Biochemist: The target is a PadR family transcriptional regulator from Micrococcales, possibly just one domain of it.

Target sequence: MNMRFPFSLGVKHRLSGHVMIEPMKEPGALREWQRGVLSPGVLATLADGAAHGYAIAQYLQHMGIGSLKVGILYPVLNRLEADGLVNSHWSEGDRGPGKKVFEITVLGSQQLQSMREEWPRFATAVANLLDADVARPQN

Starting minibinder: PIRLTVDEALAVFRRDGGEPRRRVKRLERRADDDDDDDDELEAAMPELYDRLDSIGPRLQKETGDNELVRRAWIAFMGE

Predicted complex (target, then binder):
């Protein structure tokens, strides 16, 4: 499976004089949802191939998870590795600085499979709860 | 190739990475429900990983043993 990254994933920040121009902040509820889906998101990303953290973040943002901070992503990666669901090593720095590369393990693939099987029911339930237009038959 | 134990490799991570690791750990505790602390963590996390990128590849090259370095790294980050 080939992953493609769009060229314009990031939002640029510009500092001007005594006024900072900041991007719009993610709503609090969306950030909570990002934290809740990062584990399956990271495992799904790595199922397609080994990647370093920057590439994982870019892919997740491309898929619509939203702007993803490294202070949130790296703790998830560390926890997944401690649990045996991913492995890592530093790449060789032959053509640039060496980077920590993550890859999914057999246990990680098994966990991802379980998540893929359970997710559609859970996602449908959430969608139904958020749908304000609920029609019930009269009588 | 240099033969190290996991504890000897862990000591290298502690010596050269301990201060930035402790800073990140403090910031992670504060970031439970405070968006402003996320910005400080966002700055500190790349600094930690830059330091680790100066340690890990050298240990891998010197030992020829990626699994040993990985075990030491996991132990270090669990502190």
């Amino acid at each position: 499976m080939n992953m493609r990254f769009p060229f314009s994933l990031g939002v640029k920040h510009r500092l001007s004089g005594h006024v900072m121009i900041e991007p719009m902040k993610e709503p609090g509820a969306l950030r909570e949802w990002q934290r809740g889906v990062l584990s399956p998101g990271v495992l799904a990303t790595l199922a397609d191939g080994a990647a370093h953290g920057y590439a994982i973040a870019q892919y997740l943002q491309h898929m619509g998870i939203g702007s993803l901070k490294v202070g949130i992503l790296y703790p998830v990666l560390n926890r997944l590795e401690a649990d045996g669901l991913v492995n890592s090593h530093w790449s060789e720095g032959d053509r640039g600085p060496g980077k920590k590369v993550f890859e999914i393990t057999v246990l990680g693939s098994q966990q991802l499979q379980s998540m893929r099987e359970e997710w559609p029911r859970f996602a449908t339930a959430v969608a139904n709860l958020l749908d304000a237009d609920v029609a019930r038959p009269q009588n | 190739p240099i033969r190290l134990t996991v504890d000897e490799a862990l000591a290298v991570f502690r010596r050269d990475g301990g201060e930035p690791r402790r800073r990140v750990k403090r910031l992670e505790r504060r970031a439970d429900d405070d968006d402003d602390d996320d910005d400080e963590l966002e700055a500190a996390m790349p600094e930690l990983y830059d330091r680790l990128d100066s340690i890990g590849p050298r240990l891998q090259k010197e030992t020829g043993d990626n699994e040993l370095v990985r075990r030491a790294w996991i132990a270090f980050m669990g502190e």

How does the binder sit?

Structural biologist: Every structure and change in binding here is computed, not measured. The binder's second helix runs from the target's Val70 and Gly71, past Tyr74 and Asn78, to Trp90 on a strand. Its third helix meets Glu81, Asn87 and Trp90, and an acidic binder loop pairs with Lys25 and Arg31. This design is our first template, the one to which edits are made and compared.

Biochemist: The binder's Glu42 rests against the target's Lys69 and Val70 and hydrogen-bonds to the backbone of Val70 and Gly71. True or false: Glu42→Arg weakens predicted binding.

Structural biologist: True, and greatly. The variant has no reliable placement on the target. A carboxylate can accept hydrogen bonds from backbone amides, which arginine cannot, and a positive charge is probably unwelcome beside Lys69.

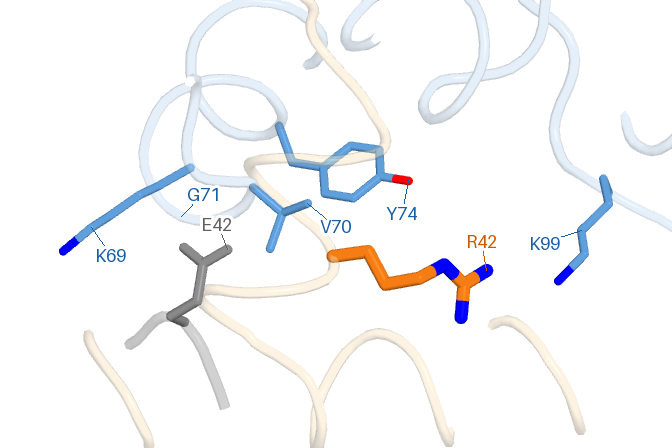
Glu42→Arg laid onto the template's pose near the target's Lys69, Val70 and Gly71, with the old side chain gray, the new one orange and target residues blue. Only one of the repeated predictions is pictured each time, with dashes for its possible hydrogen bonds; the text follows the consensus of the predictions, so the two can differ.

Biochemist: The binder's Asp38 forms a salt bridge with the target's Arg31 and touches Lys69, while its Gln60 lies against Trp90 and hydrogen-bonds to that residue's backbone. Does Asp38→Thr/Gln60→Leu retain less predicted affinity than the template?

Structural biologist: Yes, far less, and how it would dock is uncertain. Threonine lacks the charge and leucine cannot hydrogen-bond through its side chain, so either could be responsible.

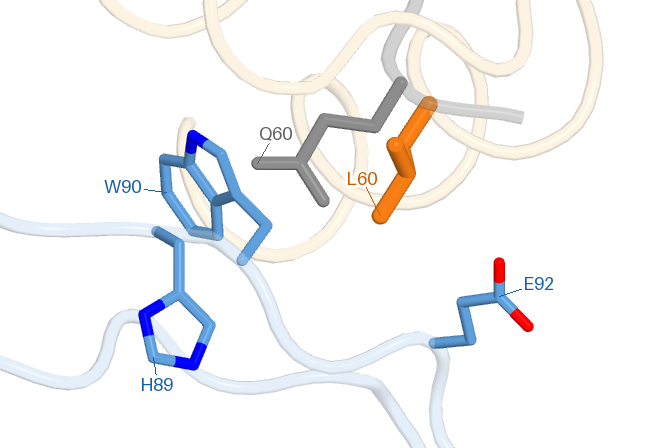
Gln60→Leu beside the target's His89, Trp90 and Glu92.

Biochemist: Pro46, in the binder's second helix, touches the target's Val70. Would Pro46→Val make any difference to modelled binding?

Structural biologist: Yes, it strengthens it, and this becomes the template. Val46 keeps that contact and the binder's Tyr49 now reaches Val70 too, although its Leu41 and Met45 lose some packing. Valine may suit this nonpolar spot while restoring the backbone amide hydrogen that proline lacks.

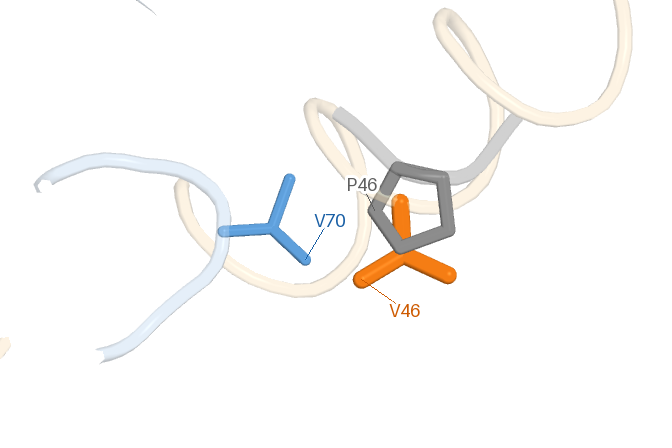
Pro46→Val next to the target's Val70.

Biochemist: In this template, the binder's Asp39 makes a salt bridge with the target's Lys69. True or false: Asp39→Tyr is expected to bind more weakly.

Structural biologist: False; predicted binding barely shifts, so the template stays. Tyr39 finds no lasting partner, while the binder's Asn66 picks up the target's His89. The salt bridge seems dispensable, perhaps because other acidic residues lie nearby.

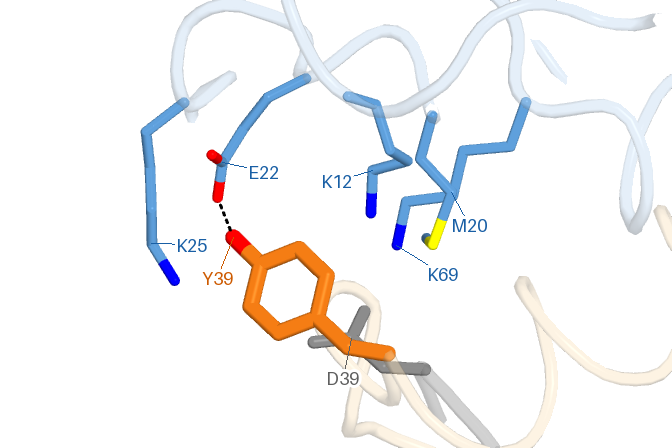
Asp39→Tyr with the target's Lys69, Lys25 and Glu22.

Biochemist: Back to the binder's Gln60, which packs against the target's Trp90 and bonds to its backbone. Is Gln60→Ala predicted to retain less affinity?

Structural biologist: Yes, it retains less. Alanine only grazes Trp90, and the binder's Asp53 also loses its hydrogen bond to that residue. New contacts with the target's Gly98 and His89 don't compensate. Glutamine's reach and polar tip probably both help secure the strand.

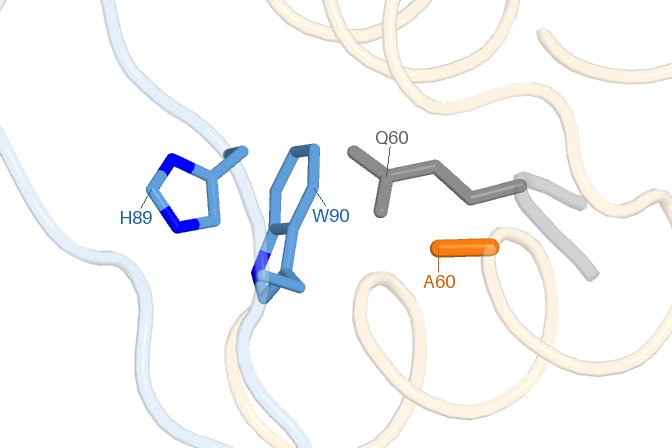
Gln60→Ala near the target's His89 and Trp90.

Biochemist: The binder's Arg15 has no stable target contact, Ser54 brushes the target's Pro97, and Pro57 lies against Trp90. Would Arg15→Ala/Ser54→Tyr/Pro57→Tyr change predicted binding?

Structural biologist: Yes, it comes out stronger, and all three edits carry forward. Ala15 stays out of contact, Tyr54 packs against Pro97, and Tyr57 spreads over Trp90, Ser91, Glu92 and Gly98. The binder's Asn66 and Arg70 gain hydrogen bonds to the target's Ser88 backbone and Asn87, respectively. Broader aromatic coverage is a plausible reason, though the edits aren't separated here.

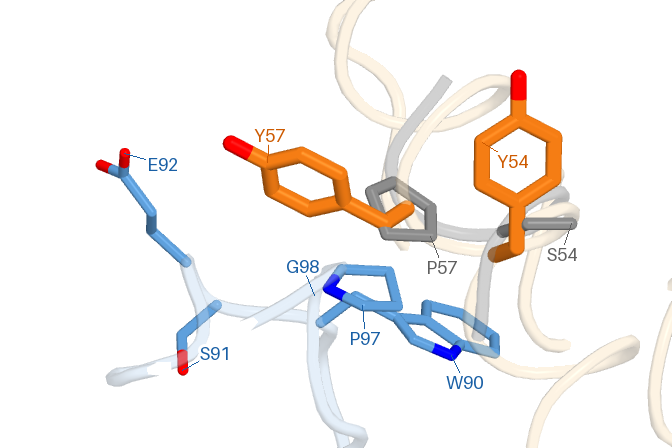
Pro57→Tyr and Ser54→Tyr with the target's Trp90, Ser91, Glu92, Pro97 and Gly98.

Biochemist: The binder's Glu42 still holds the target backbone at Val70 and Gly71, and the binder's Val69 touches Trp90. True or false: Glu42→Trp/Val69→Ile lowers computed affinity.

Structural biologist: True, by a wide margin, leaving no convincing binding pose. Isoleucine adds little bulk, whereas tryptophan puts a large ring where the carboxylate was. I suspect position 42, but can't exclude the other edit.

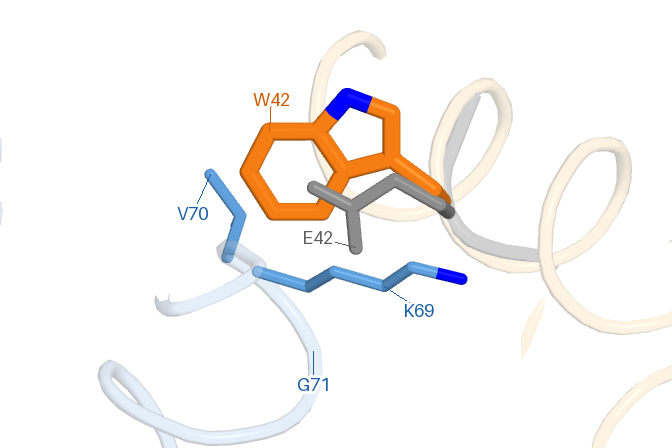
Glu42→Trp laid onto the template's pose by the target's Lys69, Val70 and Gly71.

Biochemist: The binder's Tyr57 covers the target's Trp90 and its neighbours, Asn66 contacts Ser88 and His89, and Arg70 pairs with Glu81 and bonds to Asn87. Does Tyr57→Lys/Asn66→Thr/Arg70→Glu retain less affinity in the predictions?

Structural biologist: Yes, much less, and the variant can't be placed with confidence. Glu70 would face the target's Glu81, like charge against like, but losing the ring at 57 or the amide at 66 could matter too.

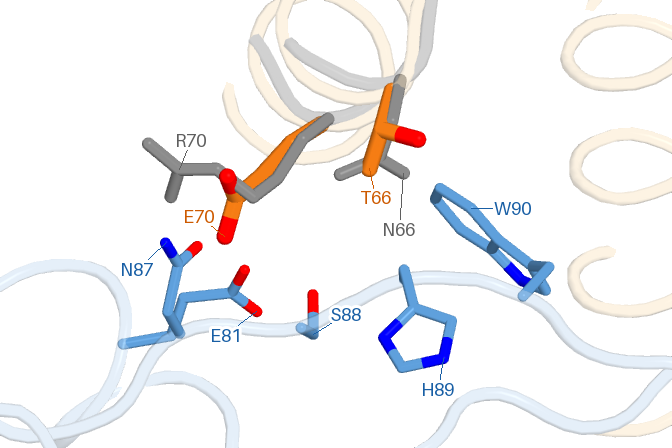
Arg70→Glu and Asn66→Thr laid onto the template's pose near the target's Glu81, Asn87, Ser88 and His89.

Biochemist: The binder's Asp53 hydrogen-bonds to the target's Trp90 and touches Lys99, while Asn66 bonds to the Ser88 backbone and touches His89. Would Asp53→Leu/Asn66→Gln alter expected binding?

Structural biologist: Yes, it weakens it. The pose shifts, with Leu53 against Trp90 and Lys100, and Gln66 bonding to the Trp90 backbone instead. Despite some new contacts, the binder's Gln60 and Arg70 lose their hydrogen bonds to Trp90 and Asn87. The longer Gln66 may displace Gln60, though Leu53 could also drive the shift.

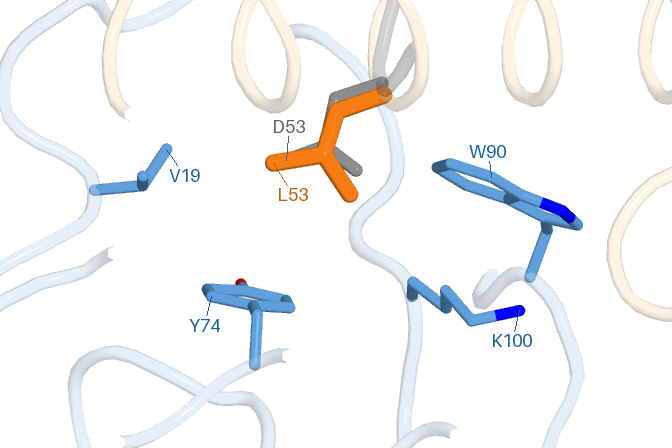
Asp53→Leu near the target's Tyr74, Trp90 and Lys100, with the old binder laid onto the new pose.

Biochemist: The binder's Tyr54 rests on the target's Pro97. True or false: Tyr54→Ala makes a weaker binder in the model.

Structural biologist: False; predicted binding hardly moves, and the template keeps tyrosine. Alanine still touches Pro97, so the ring seems unnecessary. That points toward Tyr57 for the earlier gain, without isolating it.

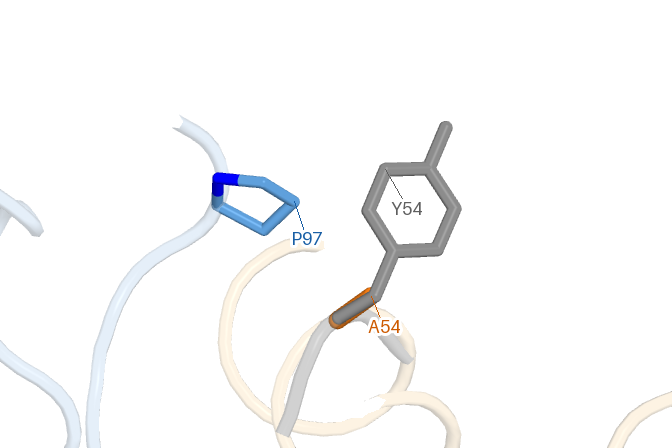
Tyr54→Ala beside the target's Pro97.

Biochemist: Asp34, in the binder's acidic loop, has no regular partner on the target. Does Asp34→Asn retain less computed affinity?

Structural biologist: No, about the same, and it isn't adopted. Asn34 merely skims the target's Glu32, so this particular charge appears to contribute little.

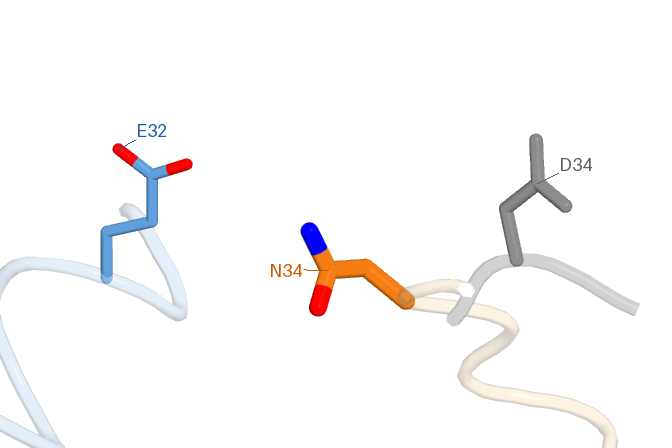
Asp34→Asn near the target's Glu32, with the old binder laid onto the new pose.

Biochemist: The binder's Asp36 just grazes the target's Lys25, and Tyr49 packs against Val70 and Tyr74 while hydrogen-bonding to Asn78. Would Asp36→Ser/Tyr49→Leu bind any differently?

Structural biologist: Yes, it is predicted to bind more weakly. Ser36 makes no lasting contact. Leu49 keeps the packing but cannot bond to Asn78, and extra packing by the binder's Met45 and Trp73 doesn't make up the difference. The missing hydroxyl is a likely cause, though the loop edit may contribute.

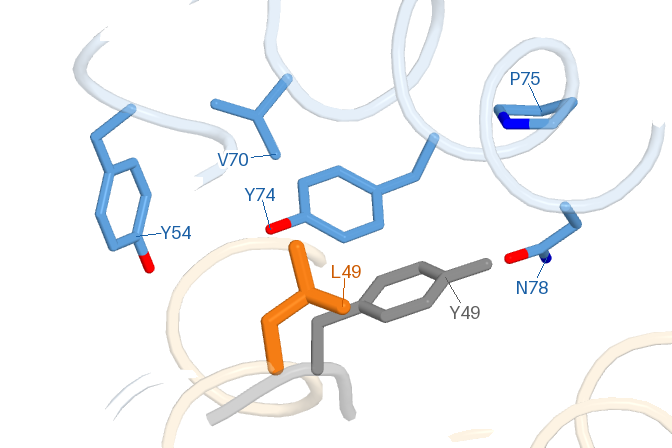
Tyr49→Leu among the target's Val70, Tyr74, Pro75 and Asn78.

Biochemist: Now the binder's Glu42 again, beside the target's Lys69 and bonded to the Val70 and Gly71 backbone. True or false: Glu42→Lys reduces predicted affinity.

Structural biologist: True, and sharply. Lys42 makes no stable target contact, and the binder's Val46 loses its hold on Val70. As with arginine, the likely trouble is a positive group where the target wants a hydrogen-bond acceptor.

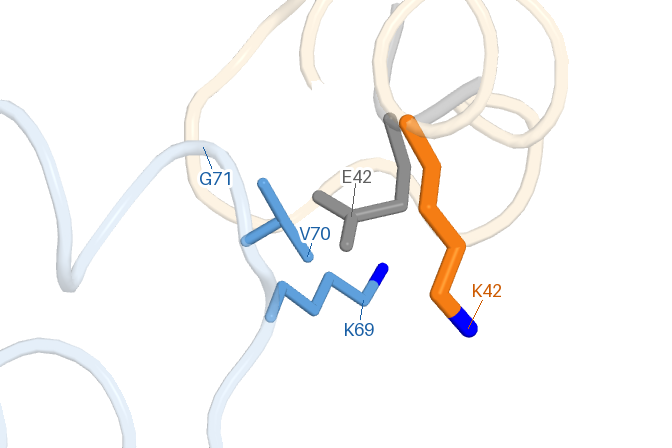
Glu42→Lys by the target's Lys69, Val70 and Gly71.

Biochemist: Besides that backbone grip from Glu42, the binder has Asn66 bonded to the target's Ser88, and Arg70 to Glu81 and Asn87. Does Glu42→Val/Asn66→Tyr/Arg70→Met retain less modelled affinity?

Structural biologist: Yes, far less, with no trustworthy pose. Polar links are removed or remodelled at both ends of the interface, so the blame can't be divided.

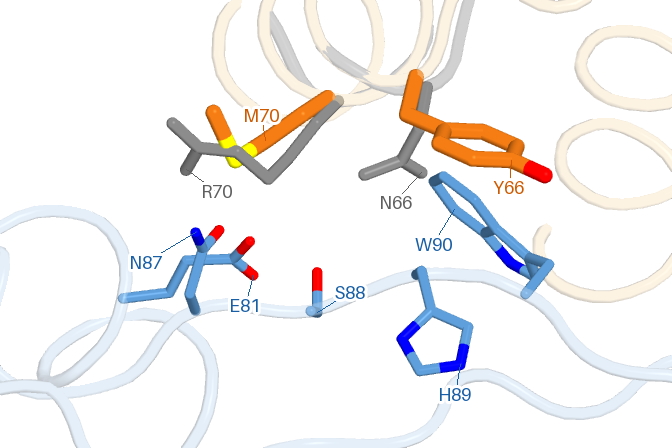
Asn66→Tyr and Arg70→Met laid onto the template's pose near the target's Glu81, Asn87, Ser88 and His89.

Biochemist: By now the binder's Phe13 has no consistent target contact, and its Trp73 lies against the target's Asn78, Trp90 and Lys100. Would Phe13→Trp/Trp73→Tyr change computed binding?

Structural biologist: Yes, it strengthens it, and both edits enter the template. Trp13 reaches Trp90, while Tyr73 still packs against Asn78 and Trp90 and adds a hydrogen bond to Asn78. The binder's Asp53 gives up its bond to Trp90. The larger ring at 13, the hydroxyl at 73, or both may explain the gain.

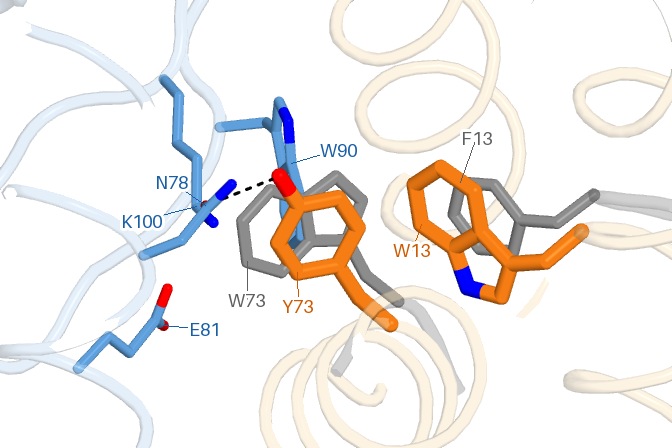
Trp73→Tyr and Phe13→Trp around the target's Asn78, Glu81, Trp90 and Lys100.

Biochemist: The binder's Trp13, Gln60 and Tyr73 all touch the target's Trp90, with Gln60 bonded to its backbone and Tyr73 to Asn78. True or false: Trp13→Phe/Gln60→Phe/Tyr73→Gln weakens predicted binding.

Structural biologist: True, severely. Phe13 falls out of contact, Phe60 packs against Trp90 without the hydrogen bond, and Gln73 leaves Asn78 and Trp90 to bond with Lys100. These losses around Trp90 probably add up.

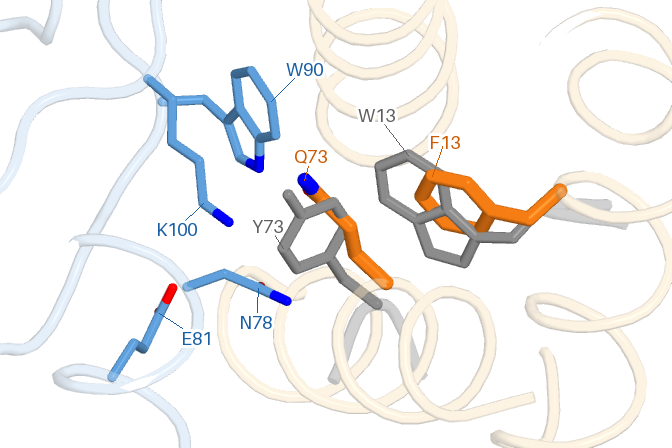
Tyr73→Gln and Trp13→Phe with the target's Asn78, Glu81, Trp90 and Lys100.

Biochemist: Asp7 and Asp16, in the binder's first helix, make no steady contact with the target. Is Asp7→Glu/Asp16→Leu expected to retain less affinity?

Structural biologist: No, essentially the same, so the template stands. Neither new residue engages the target, which presumably explains the indifference.

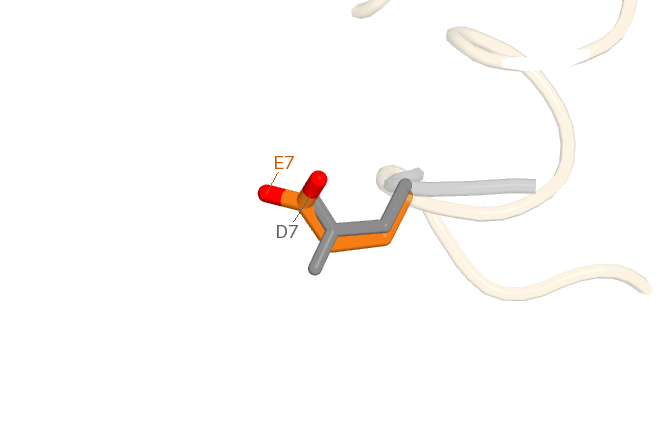
Asp7→Glu, with no target residue close enough to be drawn.

Biochemist: The binder's Gly56 only brushes the target's Trp90, and Tyr57 covers Trp90, Ser91, Glu92 and Gly98. Would Gly56→Leu/Tyr57→Trp affect predicted binding?

Structural biologist: Yes, it becomes much weaker, and no dependable pose emerges. Both edits add bulk near Trp90, so crowding is plausible, from either or both.

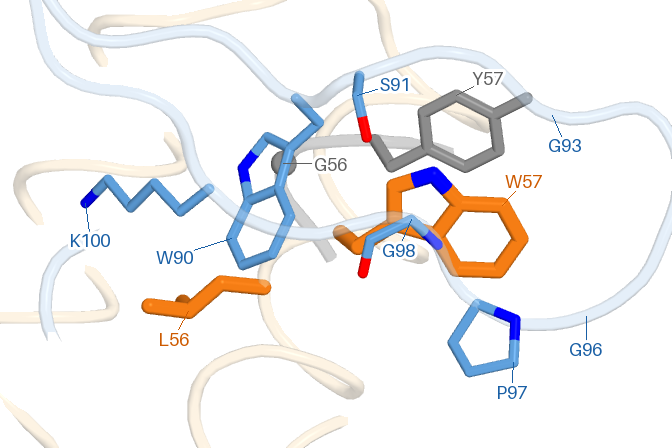
Tyr57→Trp and Gly56→Leu near the target's Trp90, Ser91, Pro97 and Gly98.

Biochemist: Which design comes out best overall?

Structural biologist: The one carrying Phe13→Trp/Arg15→Ala/Pro46→Val/Ser54→Tyr/Pro57→Tyr/Trp73→Tyr. It is predicted to bind far better than the start, with a confidently modelled interface.

Final sequence: PIRLTVDEALAVWRADGGEPRRRVKRLERRADDDDDDDDELEAAMVELYDRLDYIGYRLQKETGDNELVRRAYIAFMGE

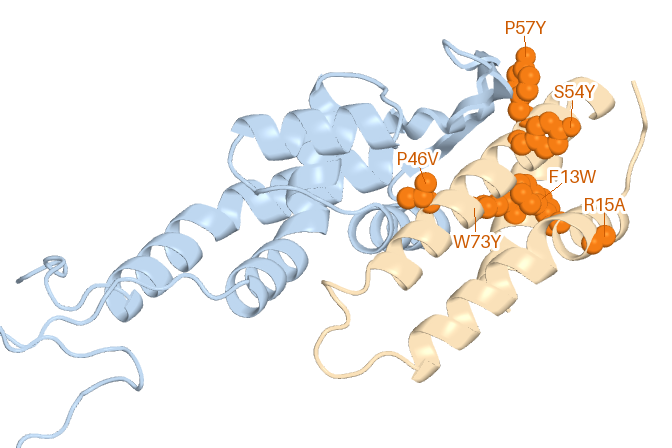
The final complex, with the target pale blue, the binder pale orange and side chains that differ from the start as orange spheres.

Biochemist: So what does this target want from a binder?

Structural biologist: The predictions favor glutamate at binder position 42, bonded to the target's Val70 and Gly71 backbone, with valine rather than proline at 46. They favor surrounding the target's Trp90 with the binder's Trp13, Tyr57 and Tyr73, while Gln60 bonds to its backbone. The binder's Tyr49 and Tyr73 offer hydroxyls to Asn78, its Asn66 holds the Ser88 backbone, and its Arg70 complements Glu81. Support is clearest for 42, 46 and 60, since the others change only in combination. Binder positions 7, 16, 34, 39 and 54 tolerate the substitutions tried.

The predictions argue against a positive charge at 42 or trimming Gln60 to alanine and, less directly, against an acid facing Glu81, extra bulk at 56 and 57, or trading the hydrogen-bonding side chains at 49, 60 and 70 for purely nonpolar ones.